Designing a minibinder against a DUF4625 domain-containing protein

The surface covered by the binder is made mostly of beta strands, where valines and isoleucines lie among glutamates and other polar residues. It belongs to the target, a DUF4625 domain-containing protein from Flavobacteriaceae.

Target sequence, possibly one domain of the protein: MKKFVYLLSLVLVTFTSCSLDEASRPPQIVFVPIESVVVPEEFVFGETHEISMTYTKPSSCYVFNRIFFEPEGQERTVAVINSVYDNADCTAEPEETIVSFDFTVLSEEPYIFKFYQGLDDTGADSYHIIEIPVVTED

Starting minibinder, 63 residues: GEYESVVKAYEDVDTDDLEKMLEKAKEIFKEILKKYDSKLIDAVRIKLETKKGKKFIFIFPVK

Modelled complex:
């Protein structure tokens, strides 16, 4: 009689592994509005200049991903992309953040930089637009 | 984009740290917004110069 009880106990040892959804939850990829920019007064032809943007991470779930950069003629469209993770441990404390990129000047014509500022009241994309002249210095 | 109503400011700073310069620029920006009607300003352009002569242009859009 007791030998059959042990056999039943052995069958109960085979667990179906519960899927813990511990696999990474994919983050959302979002554009975060740029609040201010740091630019040179003028570009020097052939030189590389650092351009900086400030934005606010609304919570600690926001992690810098990359800078969106799209050239078209003399226009350069710039936006900040963050990954937003679904994590219950995130704090709702806003964090002011600076990110930068290098820009090499290969045209003598003025550049038009468009920095993404979020959606306007109509739901359309809004941009902070800056014209930066180019000089040739010896 | 052209700015028609741009308030310009200039100040020397004792730091080369971009984050400290940003804090200074934000202080200047806030003081300008107290002095002027923000509905009449398109942007504030703040030039900070370090002791080494390096110049940084901070631009804060208002609209």
């Amino acid at each position: 009689m007791k030998k059959f009880v042990y056999l039943l106990s052995l069958v109960l040892v085979t667990f179906t592994s519960c899927s813990l959804d511990e696999a990474s939850r994919p983050p959302q990829i979002v554009f975060v509005p740029i609040e201010s920019v740091v630019v040179p007064e003028e570009f020097v032809f052939g030189e590389t200049h650092e351009i900086s943007m400030t934005y606010t991470k609304p919570s600690s779930c926001y992690v810098f991903n990359r800078i969106f950069f799209e050239p078209e003629g003399q226009e350069r469209t710039v936006a900040v992309i963050n990954s937003v993770y679904d994590n219950a441990d995130c704090t709702a404390e806003p964090e002011e953040t600076i990110v930068s990129f290098d820009f090499t000047v290969l045209s003598e014509e003025p550049y038009i930089f468009k920095f993404y500022q979020g959606l306007d009241d109509t739901g359309a994309d809004s941009y902070h637009i800056i014209e930066i002249p180019v000089v040739t210095e010896d | 984009g052209e700015y028609e109503s741009v308030v310009k400011a200039y100040e020397d700073v004792d730091t080369d740290d971009l984050e400290k310069m940003l804090e200074k620029a934000k202080e200047i920006f806030k003081e300008i917004l107290k002095k002027y009607d923000s509905k009449l300003i398109d942007a504030v352009r703040i030039k900070l110069e370090t002791k080494k002569g390096k110049k940084f242009i901070f631009i804060f859009p208002v609209k």

All structures here are computer models, and all effects on binding are predictions drawn from them rather than measurements. Each design is made from, and compared with, the best one so far, called the working design.

1. Problem: Is R45H, in your view, a gain or a loss for predicted binding? Solution: Seemingly a gain. With arginine at this position in its second strand, the binder cannot be placed reliably on the target. With histidine it takes up a pose in which H45 just grazes target H128 and I130. So light a contact suggests that removing a long, charged side chain may matter more than anything histidine adds. R45H is carried forward.

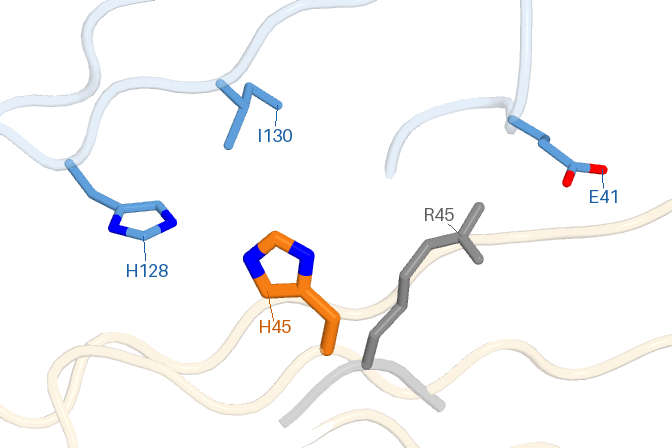
R45H with target E41, H128 and I130, showing the old side chain in gray, the new in orange and target residues in blue. Each close-up shows one of several predicted models, with close polar atoms joined by dashes; the description keeps to bonds found in a majority of the models.

2. Problem: Does F58Y with I59H improve predicted binding, or is it a liability? Solution: It is a serious liability. In the binder's third strand, F58 rests against target V38, while I59 makes a backbone hydrogen bond with target V37 and nestles against V37, H128 and I130. The variant has no dependable pose. Both mutations add polarity, which probably suits this largely hydrophobic patch poorly, though their effects cannot be separated.

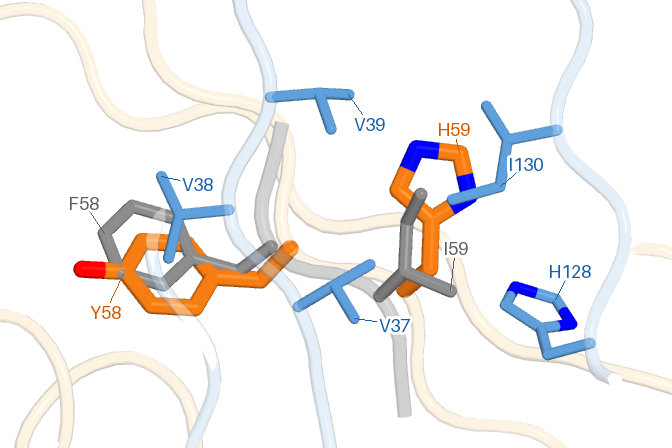
I59H and F58Y with target V37, V38, V39, H128 and I130.

3. Problem: What is the likely effect of F60Y? Solution: A loss in binding is predicted. Binder F60, also in the third strand, lies against target S36. Tyrosine adds only a hydroxyl, yet the binder's placement becomes uncertain, perhaps because that group finds no room or no hydrogen-bonding partner.

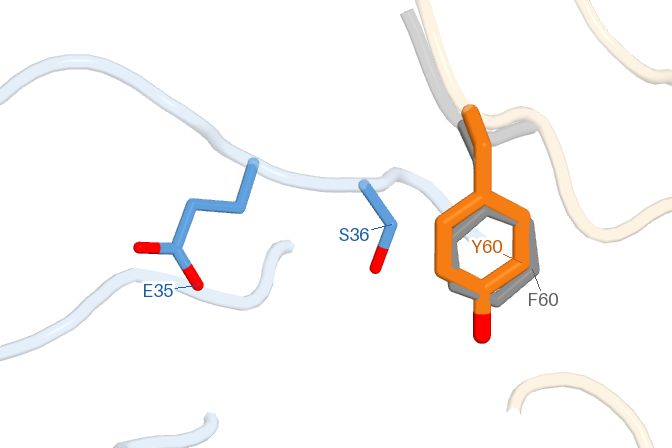
F60Y with target E35 and S36.

4. Problem: Is the variant with A43R and F60N predicted to bind more strongly than the working design? Solution: No, much more weakly. Binder A43, in the second strand, only brushes target H128, and binder F60 covers target S36. After the mutations, no convincing complex emerges. Arginine may crowd its site, asparagine may be too small and polar to replace the ring, or both.

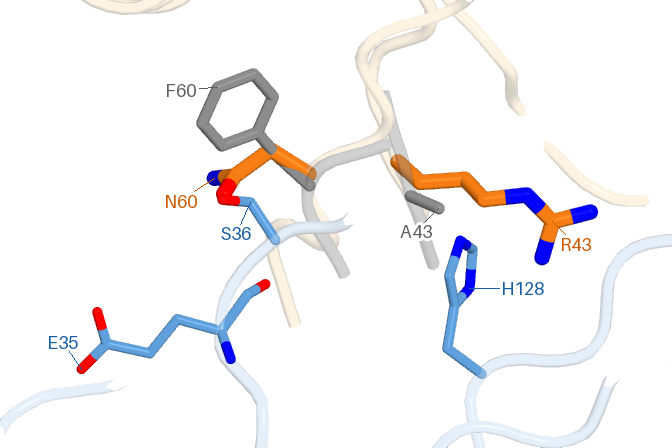
F60N and A43R with target E35, S36 and H128.

5. Problem: Would you call L18I with I32G a gain or a loss for predicted binding? Solution: Seemingly a loss. Both positions are in the binder's first helix. Residue 18 meets target V38 as either leucine or isoleucine, and residue 32 has no lasting target contact in either form, so the contacts do not explain the result. Glycine could destabilize the helix, and beta-branched isoleucine generally suits helices less well than leucine.

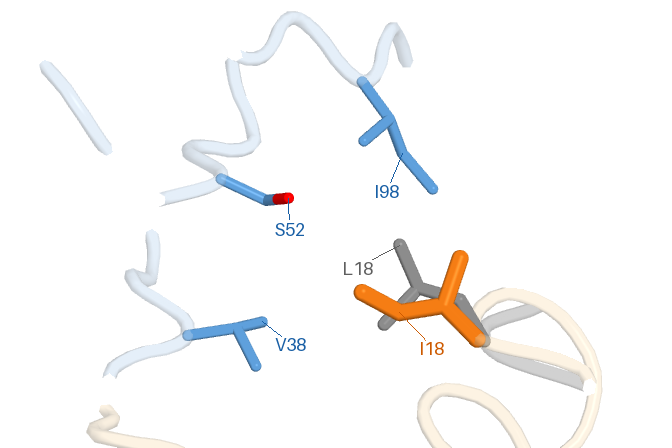
L18I with target V38, S52 and I98.

6. Problem: Does F60M improve modelled binding, or is it a liability? Solution: It is a liability. Methionine keeps the position hydrophobic, but the pose that sets binder F60 against target S36 is no longer well defined. A flexible chain seems a poor substitute for a flat, rigid ring here.

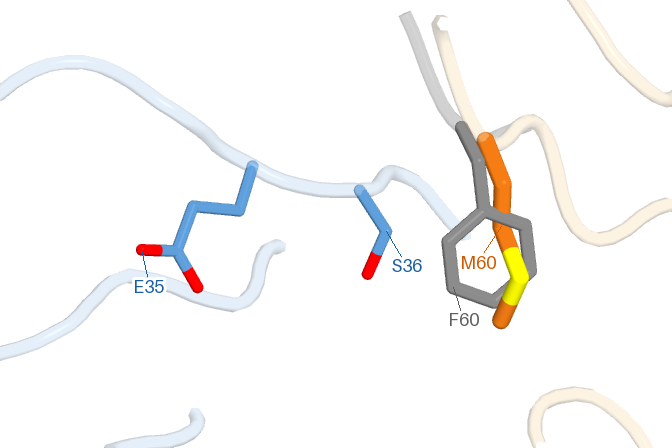
F60M with target E35 and S36.

7. Problem: What is P61N likely to do? Solution: It is expected to weaken binding. Binder P61, in the third strand, sits against target Q117 and H128. Asparagine keeps the Q117 contact and adds a hydrogen bond to it, but lets go of H128. Elsewhere, binder K55 gains packing and a backbone hydrogen bond with target E41, while binder I59 stops packing against target V37. The added hydrogen bonds apparently fail to repay the lost packing, or possibly the loss of proline's rigidity.

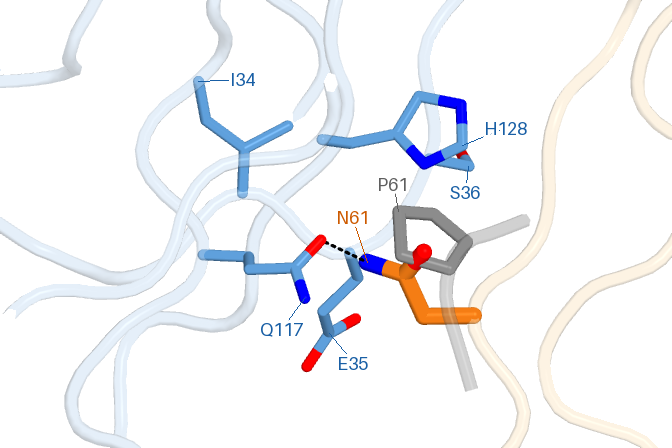
P61N with target I34, E35, S36, Q117 and H128.

8. Problem: Do L22H and K47A give a stronger predicted binder than the working design? Solution: No, a weaker one. From the binder's first helix, L22 presses on target T54 and I98, and from its second strand, K47 forms a salt bridge with target E41. The variant cannot be positioned with confidence. Making the leucine site polar or removing the positive charge could each be responsible.

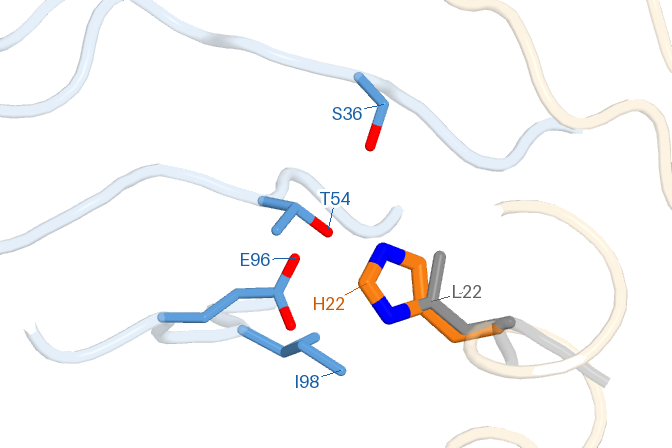
L22H with target S36, T54, E96 and I98.

9. Problem: Is I59Y, in your view, a gain or a loss for modelled binding? Solution: Seemingly a large loss. Binder I59 pairs its backbone with target V37 and fits its side chain against target V37, H128 and I130. With tyrosine, no reliable arrangement remains. A bulky ring with a polar tip probably fits this space badly and may disturb the strand pairing too.

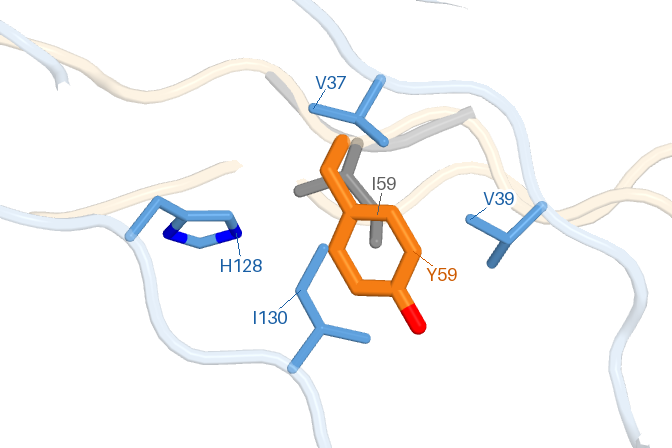
I59Y with target V37, V39, H128 and I130.

10. Problem: Does P61I help predicted binding, or is it a liability? Solution: It is a liability. Proline lies against target Q117 and H128, whereas isoleucine leaves the pose in doubt. Since both a polar and a hydrophobic replacement fall short, proline's compact ring or constrained backbone may be what counts.

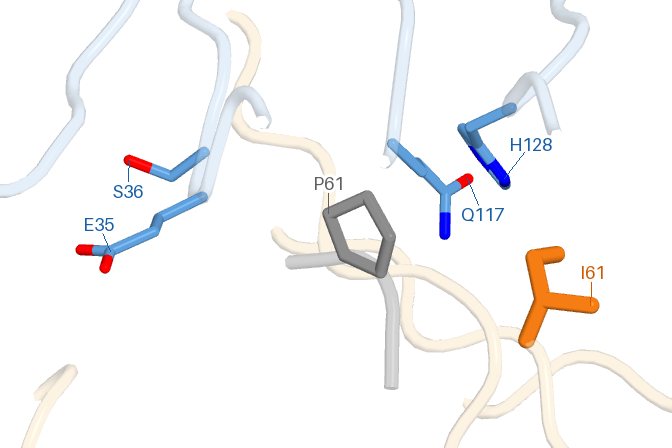
P61I, with the variant laid onto the earlier design's pose, beside target E35, S36, Q117 and H128.

11. Problem: What is the likely effect of K47R with K63Q? Solution: A large loss in binding is predicted. Binder K47 pairs its charge with target E41, while binder K63, in a loop, only skims target Q117. The variant lacks a trustworthy pose. Arginine preserves the charge at 47, so the salt bridge may depend on side-chain shape, but the charge lost at 63 could also matter.

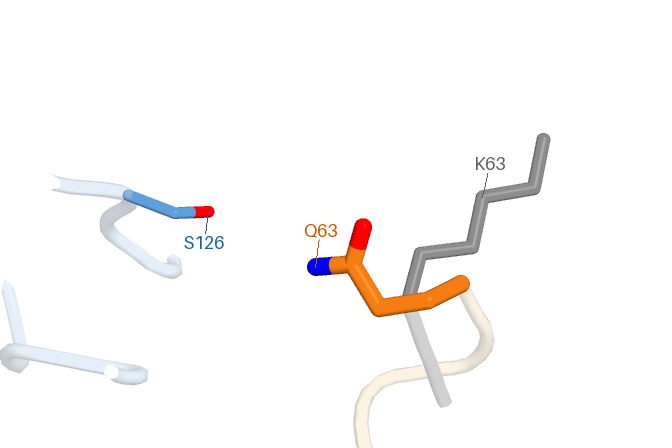
K63Q with target S126.

12. Problem: Is the F60R variant expected to bind more strongly than the working design? Solution: No, more weakly. A long, charged side chain replaces the ring over target S36, and the binder's position becomes unclear. Together with the earlier replacements, this suggests a preference for a side chain that is both aromatic and nonpolar.

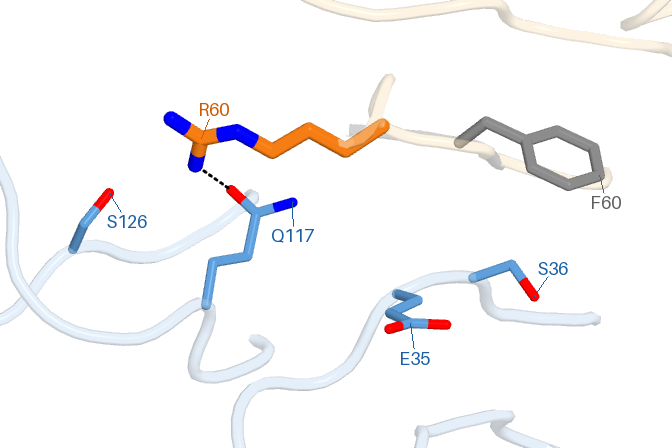
F60R with target E35, S36, Q117 and S126.

13. Problem: Would you judge L22A with H45S a gain or a loss for predicted binding? Solution: Seemingly a large loss. Both binder side chains shrink, and no secure pose results. Alanine probably cannot reach across target T54 and I98 as leucine does. H45 only grazes target H128 and I130, but this position mattered in design 1, so serine may share the blame.

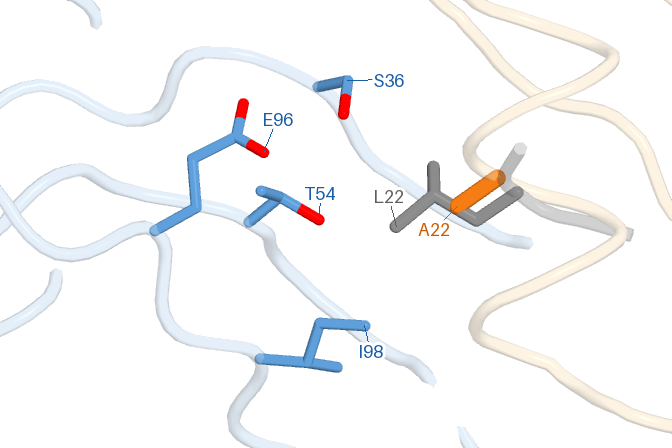
L22A with target S36, T54, E96 and I98.

14. Problem: Does E19K with I57L improve predicted binding, or is it a liability? Solution: It improves it greatly. In the binder's first helix, E19 lies against target I98, which K19 scarcely reaches. In the third strand, L57 keeps isoleucine's backbone hydrogen bond with target V39 and its packing against V39 and E41. Binder K26 and K47 gain packing with target E96 and E41 respectively, while binder L18 and I59 lose it with target V38 and V37. The charge reversal may suit this acidic surface, or leucine may let the strand settle differently, but neither is tested alone. Both are carried forward.

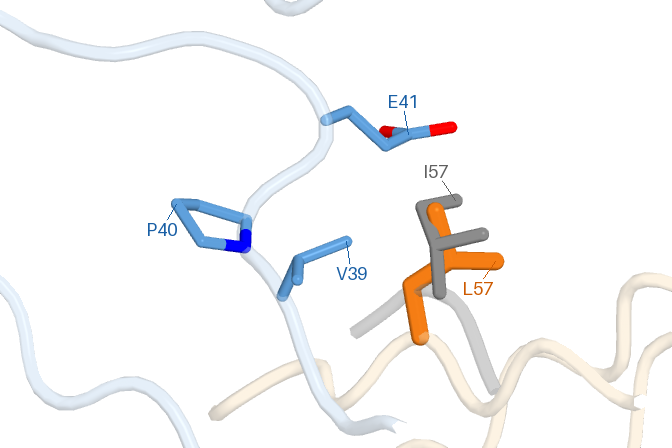
I57L with target V39, P40 and E41.

15. Problem: What is the likely effect of Y3R with K8R? Solution: A gain in binding is predicted. Neither binder position, 3 in a loop or 8 in the first strand, touches the target consistently before or after, and binder K47 loses its packing against target E41 while retaining the salt bridge. The contacts leave the gain unexplained, though extra positive charge might attract the acidic target from a distance. Both mutations join the working design.

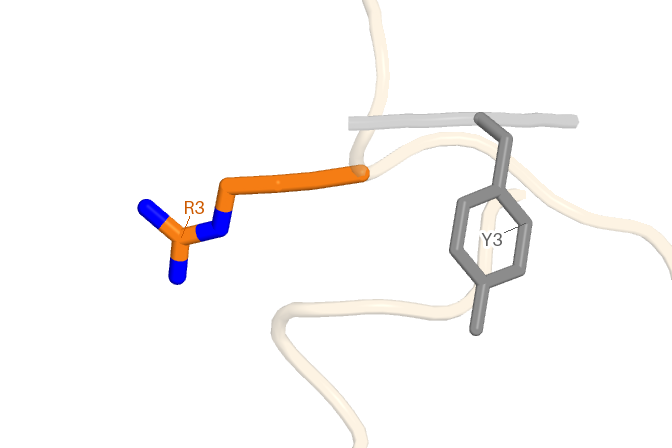
Y3R, with the earlier binder laid onto the variant's pose and no target residue near enough to draw.

16. Problem: Do L18I and K26R give a stronger predicted binder than the working design? Solution: No, a far weaker one. Binder L18 now leans on target I98, a contact that isoleucine gives up. In the same helix, R26 preserves lysine's salt bridge with target E96 but not its packing. Binder K47 and I59 regain packing with target E41 and V37 respectively, which seemingly cannot make up for the helix's reduced contact. Either mutation could carry the cost.

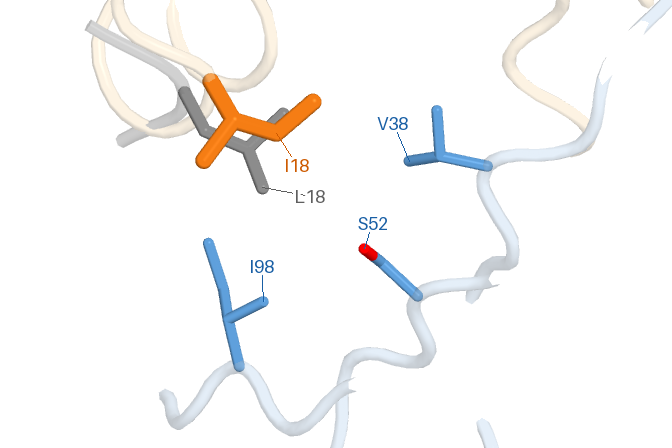
L18I with target V38, S52 and I98.

17. Problem: Is K55R, in your view, a gain or a loss for predicted binding? Solution: Seemingly a large loss. Neither lysine nor arginine holds a target contact from this position in the binder's third strand, and binder I59 even regains packing against target V37. The contacts do not account for the drop.

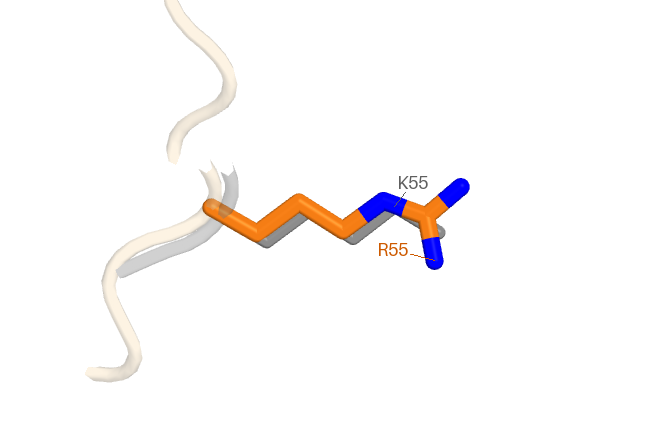
K55R, with no target residue near enough to draw.

The best overall is design 15, which carries Y3R, K8R, E19K, R45H and I57L. It is predicted to bind far better than the starting design, and its interface is modelled with confidence.

Final sequence: GERESVVRAYEDVDTDDLKKMLEKAKEIFKEILKKYDSKLIDAVHIKLETKKGKKFLFIFPVK

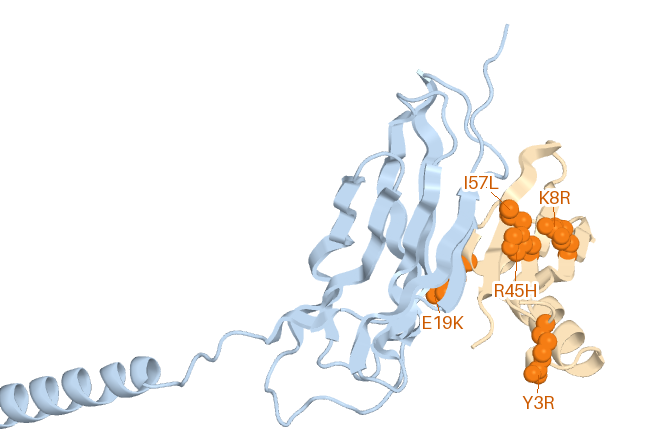
The whole final complex, with the target pale blue, the binder pale orange and side chains that differ from the start as orange spheres.

The predictions favor a binder that pairs a strand with the target's own, through backbone hydrogen bonds from binder L57 to target V39 and from binder I59 to target V37. Aliphatic side chains suit these two positions, packing against target E41 and I130 respectively. The favored strand also lays the nonpolar rings of F56 and F58 on target V38 and that of F60 on target S36, with compact P61 against target Q117 and H128.

Beside this strand, the models favor helix leucines, with binder L18 on target I98 and binder L22 on target T54, E96 and I98. Binder lysines 26 and 47 supply salt bridges to target E96 and E41. Histidine is preferred to arginine at binder position 45, and added positive charge elsewhere may help, although it is never tested in isolation.

In the binder, the predictions argue against a polar ring at 59, against replacing F60 or P61, and against arginine at 55. Paired mutations also cast doubt on a small or polar residue at 22, isoleucine at 18, and replacing either bridging lysine, even with arginine.